Antibody Fv designs against an AsnC/Lrp ligand binding domain-containing transcription regulator from the TACK group

Target sequence: MIYPLLSACVLIRTVHGRFEDVVSSFRNWKAVKRVFPTLGRYDVVVDLEVSDLKELSATVLRMGNFAGVVFSETLVEIQR

Starting Fv: VH: QVQLQESGPGLVKPSETLSLTCTVSGYSITSGYTWNWIRQPFGKGLEWMGYIRYDGSTNFNPSLKNRVTISRDTSKNQFSLKLSSVTAADTAVYYCAREDSYTRAFYWGQGTTVTVSS VL: DIQMTQSPSSLSASVGDRVTITCRASQDIFGALNWYQQKPGKAPKLLIYYANRLQSGVPSRFSGSGSGTDYTFTISSLQPEDIATYFCQQGDFYPDTFGGGTKLEIK

The site spans target R27 to K33, with M1, Y3, L5, E49, S51, K54, E55 and R62 nearby. Antibody residues are marked VH or VL and numbered sequentially along each chain; unmarked residues belong to the target. All structures and changes in binding here are predictions, not measurements. Each design modifies the baseline, the best design up to that point, and is compared with it.

Design 1 combines VH S31->I, VH Y102->I and VL Y94->W, and is predicted to impair binding. In CDR-L3, VL W94 keeps the tyrosine's backbone hydrogen bond to N28 but no longer rests against K30. In CDR-H3, VH I102 stays on S51 and loses Y3. VH position 31 makes no lasting contact either way. The lost packing may explain the result, but the changes cannot be separated.

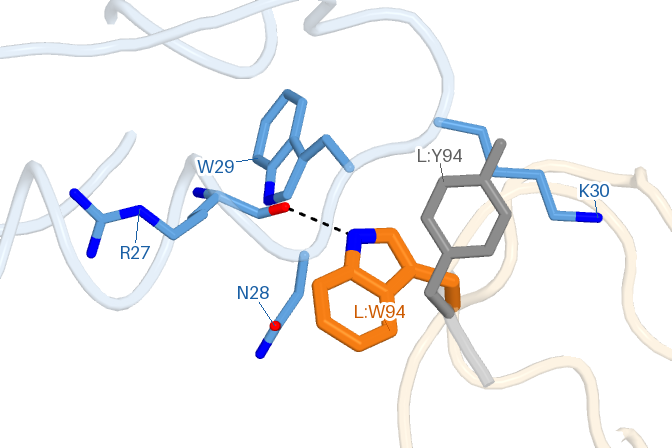
VL Y94->W near R27, N28, W29 and K30, with the old side chain gray, the new one orange and the target blue. In every panel, a dashed line is a polar contact in that particular model; the description keeps to bonds found in a majority of the models.

Design 2 makes VL D96->S, and predicted affinity rises. This CDR-L3 residue trades a salt bridge to K30 for a hydrogen bond. VH E99 already pairs with that lysine in the starting Fv, so a second carboxylate may cost more to strip of water than it returns. The serine is carried forward.

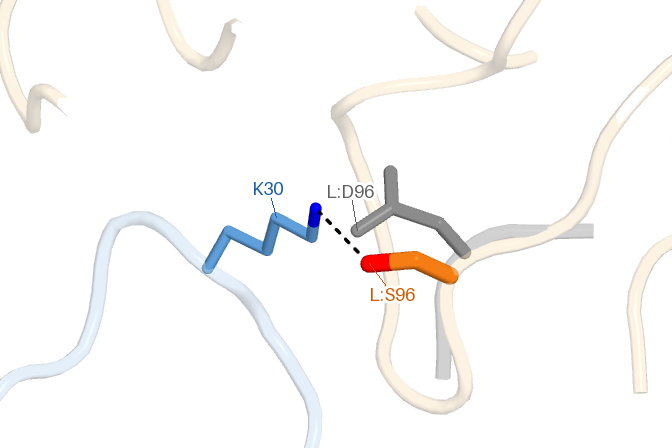
VL D96->S beside K30.

Design 3, with VL F30->I, VL D92->S and VL Y94->D, gives a large predicted loss. VL I30 in CDR-L1 still meets R62 and adds A58. VL S92 keeps its backbone hydrogen bond to K30 but cannot form the aspartate's salt bridge to R62. VL D94 replaces ring packing against K30 with a salt bridge, and VH R104 also loses its packing there. The new charge pair seemingly cannot offset what is removed.

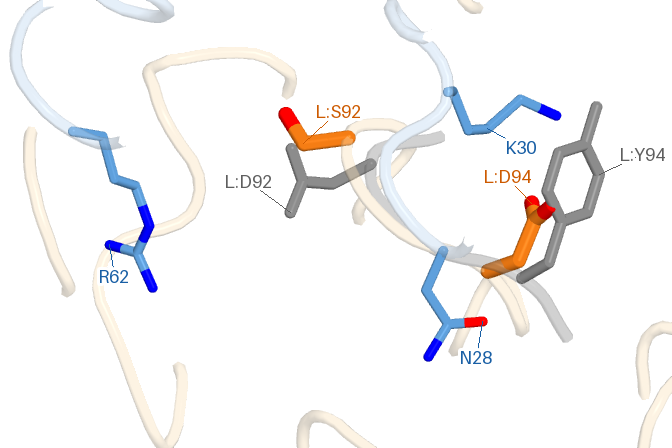
VL D92->S and VL Y94->D with N28, K30 and R62.

Design 4 pairs VL F30->Y with VL F93->I, and the modelled interface improves. VL Y30 lies against R62, and VL I93 against N28 and W29, just as the phenylalanines did. With the partners unchanged, the contacts do not explain the gain or show which change supplies it. Both join the baseline.

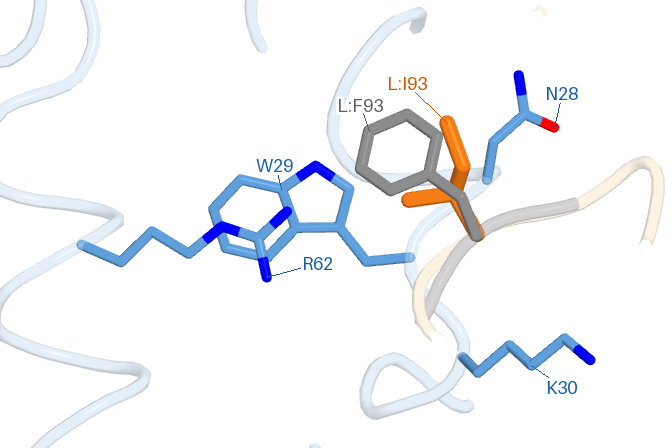
VL F93->I with N28, W29, K30 and R62.

Design 5 introduces VH Y54->R, VH F106->A and VL Q89->L, and is predicted to diminish binding. In CDR-H2, VH Y54 hydrogen bonds to K33; the arginine gains a salt bridge to E49 but brings positive charge close to that lysine. The other two changes remove slight contacts with K30. The Fv also sits differently, and VH R104 loses K30 and E55, so charge repulsion is only one possible cause.

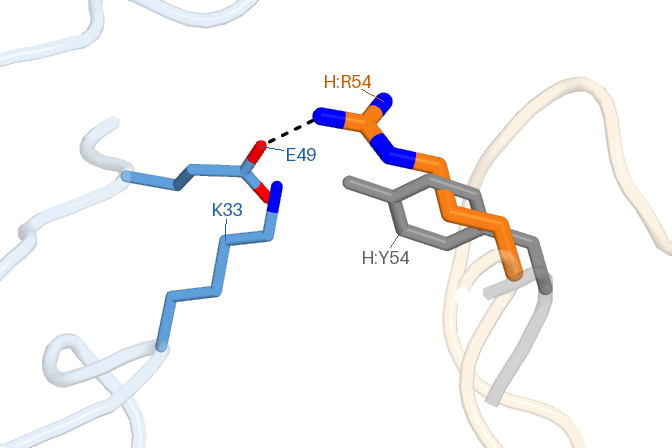
VH Y54->R with K33 and E49.

Design 6 carries VH S101->D, VH F106->Y and VL Y94->G, and predicted affinity falls sharply. In the baseline, VH S101 sits against L5, VH F106 grazes K30 and VL Y94 lies along it. The variant cannot be placed reliably on the target, so its contacts are unknown. A charge beside a leucine and the removal of a ring from K30 are both plausible liabilities.

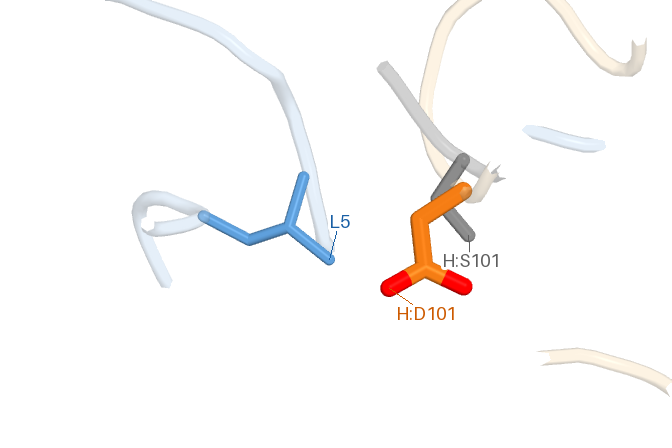
VH S101->D near L5, with the variant laid onto the earlier design's pose.

With VL G91->A and VL Y94->F, design 7 is predicted to impair binding severely. Again no dependable binding mode emerges. VL G91 lies at the edge of K30, where a methyl group might crowd the loop, while the phenylalanine removes only a hydroxyl. This pair alone cannot tell the two effects apart.

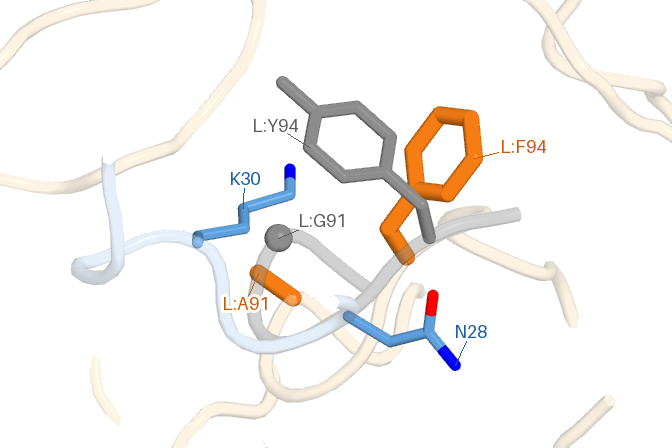
VL Y94->F and VL G91->A with N28 and K30.

Design 8 makes VL Y94->F by itself, and the modelled interface deteriorates greatly. The phenylalanine keeps both the backbone bond to N28 and the packing against K30. Elsewhere, VH D55 gains a salt bridge to K33, while VH R53 loses its bond to the K33 backbone and VH R104 its packing against K30. The hydroxyl appears to matter, though the direct contacts do not show why. This change could suffice to account for design 7.

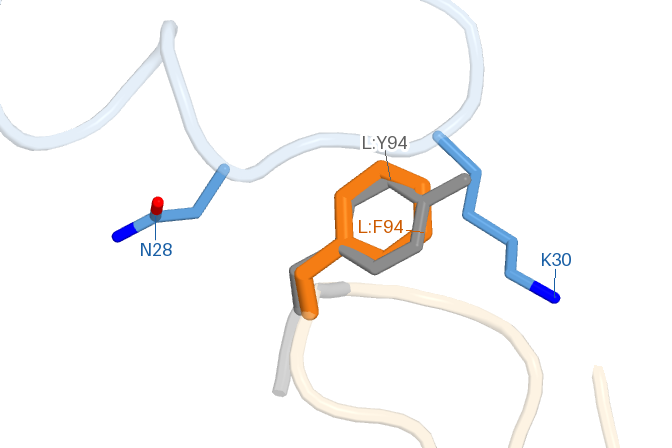
VL Y94->F with N28 and K30.

Design 9 combines VH Y27->L and VH Y102->N, leaving predicted binding about level. VH L27 in CDR-H1 brushes I2, where the baseline tyrosine has no persistent contact. VH N102 only skims Y3, L5 and S51, giving up firmer packing against Y3 and S51. That ring seems dispensable, although new bonds from VH D55 to K33 and VH R104 to the K30 backbone may compensate. Neither change is kept.

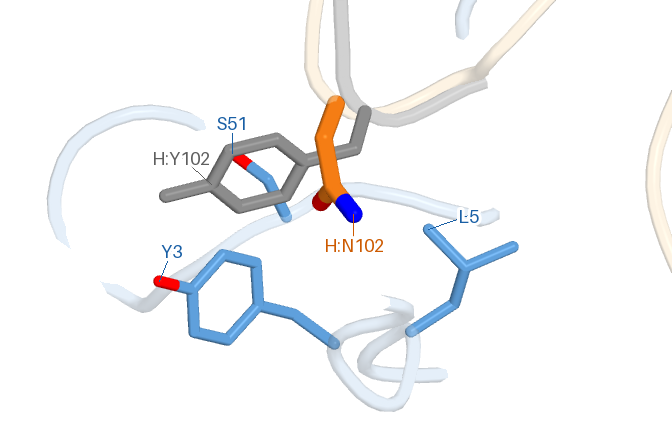
VH Y102->N with Y3, L5 and S51.

Design 10, VH N59->R, is predicted to boost binding. The CDR-H2 asparagine hardly reaches N28, whereas the longer arginine hydrogen bonds to both N28 and the R27 backbone. VH R104 also gains a bond to the K30 backbone. Reach and hydrogen-bond donors probably suit this helical part of the site, and the arginine enters the baseline.

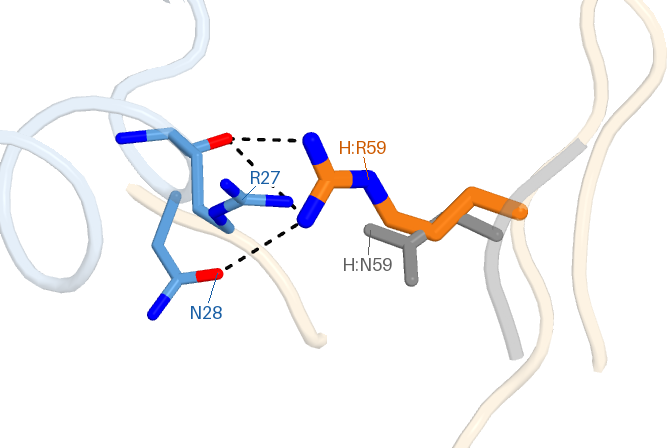
VH N59->R with R27 and N28.

Design 11 brings together VH Y102->E and VH R104->Y, with little change in predicted affinity. VH E102 keeps S51 and loses Y3. In the baseline, VH R104 forms a salt bridge to E55, bonds to the backbones of K30 and E49, and lies against K30 and A31. The tyrosine retains the K30 packing and hydrogen bonds to E55, which appears to serve about as well. The baseline stays.

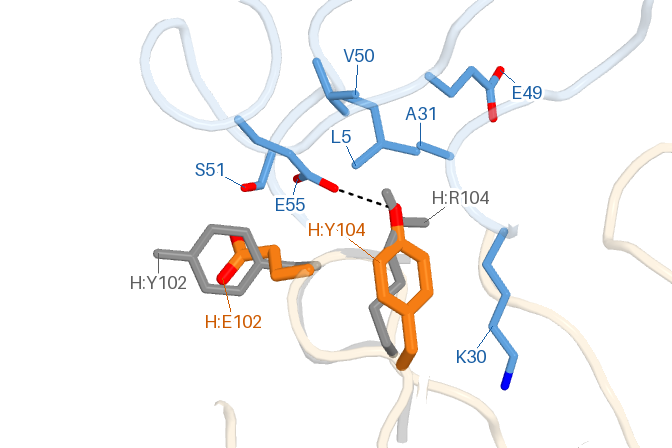
VH R104->Y and VH Y102->E with L5, K30, A31, E49, V50, S51 and E55.

Design 12 tests VH R104->Y alone, and predicted binding is essentially unchanged. The ring again rests against K30, with a hydrogen bond to E55 replacing the salt bridge, while VH Y102 slips off Y3. A positive charge therefore seems unnecessary here. The change is not adopted.

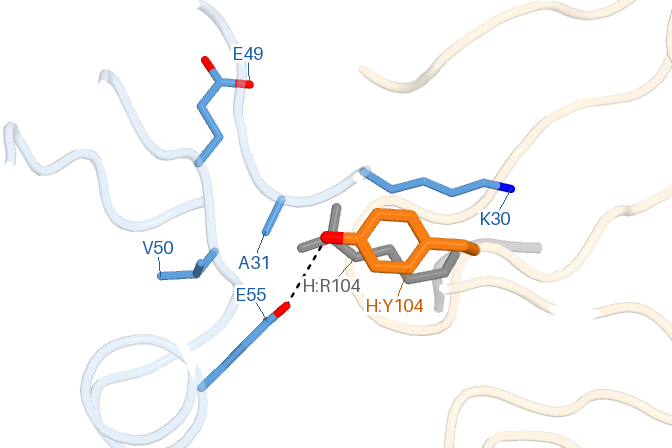
VH R104->Y with K30, A31, E49, V50 and E55.

In design 13, VH R104->W gives a predicted loss. Tryptophan covers K30 and A31 but makes none of the arginine's polar contacts. Since arginine and tyrosine both engage E55, the likely requirement is packing against K30 together with a donor that reaches the glutamate.

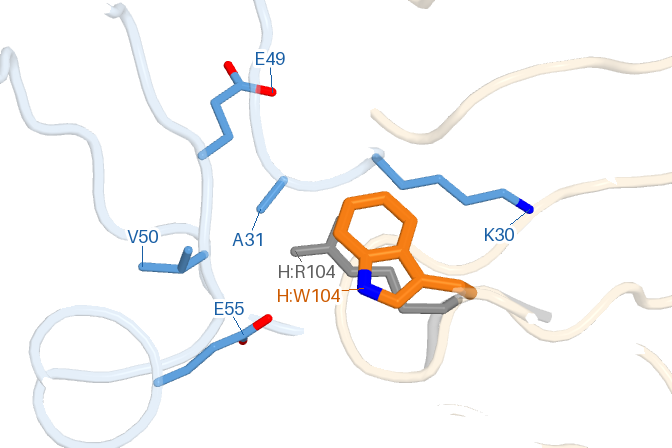
VH R104->W with K30, A31, E49, V50 and E55.

Design 14 makes VL I93->P and is predicted to diminish binding greatly. Proline still contacts N28 and W29, but the surroundings rearrange. VL G91 and VL D92 gain hydrogen bonds to K30, while VH R104 loses A31 and the K30 backbone, and VH Y102 loses S51. Proline's restricted backbone may distort a stretch whose flanking residues, VL D92 and VL Y94, bond to the target's main chain.

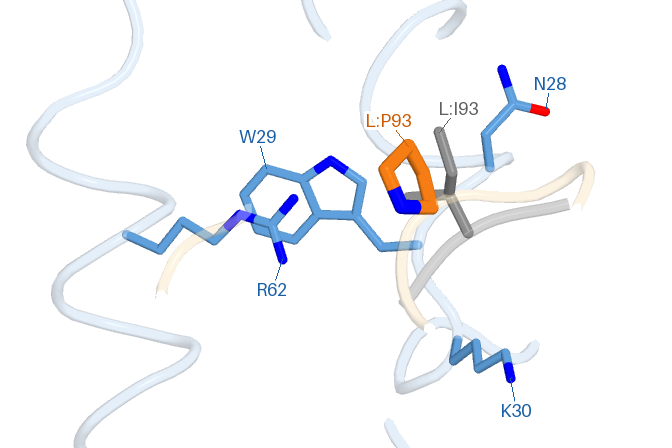
VL I93->P with N28, W29, K30 and R62.

Design 15 pairs VH R53->Y with VL G91->S, and predicted affinity falls. The CDR-H2 arginine's hydrogen bond to the K33 backbone gives way to a faint contact with E49, and neighbouring VH Y54 loses its bond to K33 too. VL S91, like the glycine, only grazes K30. The weaker hold on K33 is a plausible cause, though the serine may contribute.

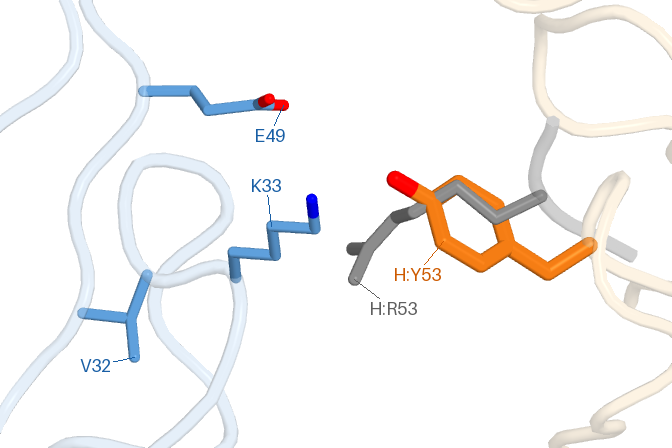
VH R53->Y with V32, K33 and E49.

Design 16 combines VH Y102->E, VH R104->Y and VH A105->G, for a predicted gain. VH E102 retains only a light contact with S51. VH Y104 lies against both K30 and E55 and hydrogen bonds to the latter, while VL R53 comes near the like-charged K54. Neither residue at VH position 105 holds a target contact, yet the glycine is the only difference from design 11. It may let CDR-H3 seat the tyrosine better, but it is untested on its own. All three changes are kept.

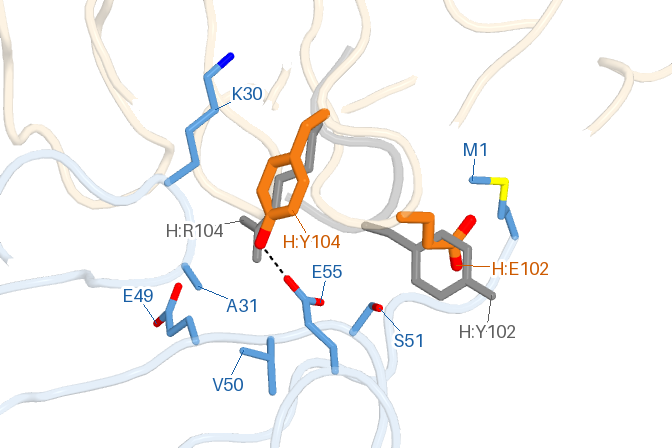
VH R104->Y and VH Y102->E with M1, K30, A31, E49, V50, S51 and E55.

Design 16 is the best overall, with a confidently modelled interface and a large predicted gain over the start. It carries VH N59->R, Y102->E, R104->Y and A105->G, and VL F30->Y, F93->I and D96->S.

Final Fv: VH: QVQLQESGPGLVKPSETLSLTCTVSGYSITSGYTWNWIRQPFGKGLEWMGYIRYDGSTRFNPSLKNRVTISRDTSKNQFSLKLSSVTAADTAVYYCAREDSETYGFYWGQGTTVTVSS VL: DIQMTQSPSSLSASVGDRVTITCRASQDIYGALNWYQQKPGKAPKLLIYYANRLQSGVPSRFSGSGSGTDYTFTISSLQPEDIATYFCQQGDIYPSTFGGGTKLEIK

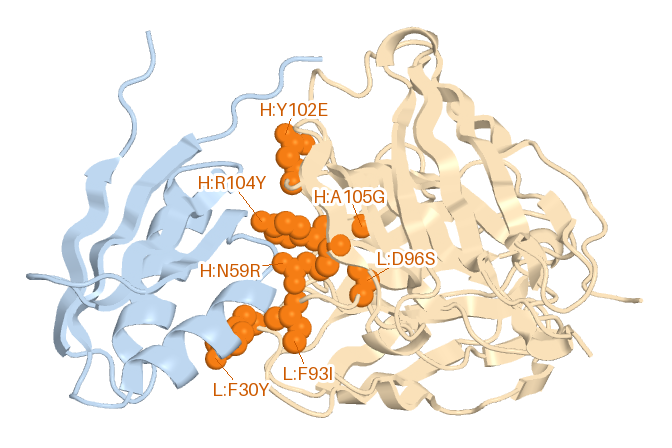
The final complex, with the target pale blue, the Fv pale orange and side chains that differ from the start as orange spheres.

The predictions favor an interface centred on K30, with an acid at VH 99, a small neutral hydrogen-bonding residue at VL 96 and tyrosine specifically at VL 94. CDR-L3 bonds to the backbones of N28 and K30, and VL I93 covers W29. R62 is met by an acid at VL 92 and a ring at VL 30, though neither is tested singly. On the heavy chain, the models favor arginine at VH 59 for R27 and N28, and polar CDR-H2 contacts with K33 and E49. VH 104 suits a side chain that lies against K30 and bonds to E55, preferably tyrosine accompanied by VH E102 and VH G105. The predictions argue against replacing VL Y94, proline at VL 93 and tryptophan at VH 104. Less certainly, they disfavor arginine at VH 54 and the loss of VH R53.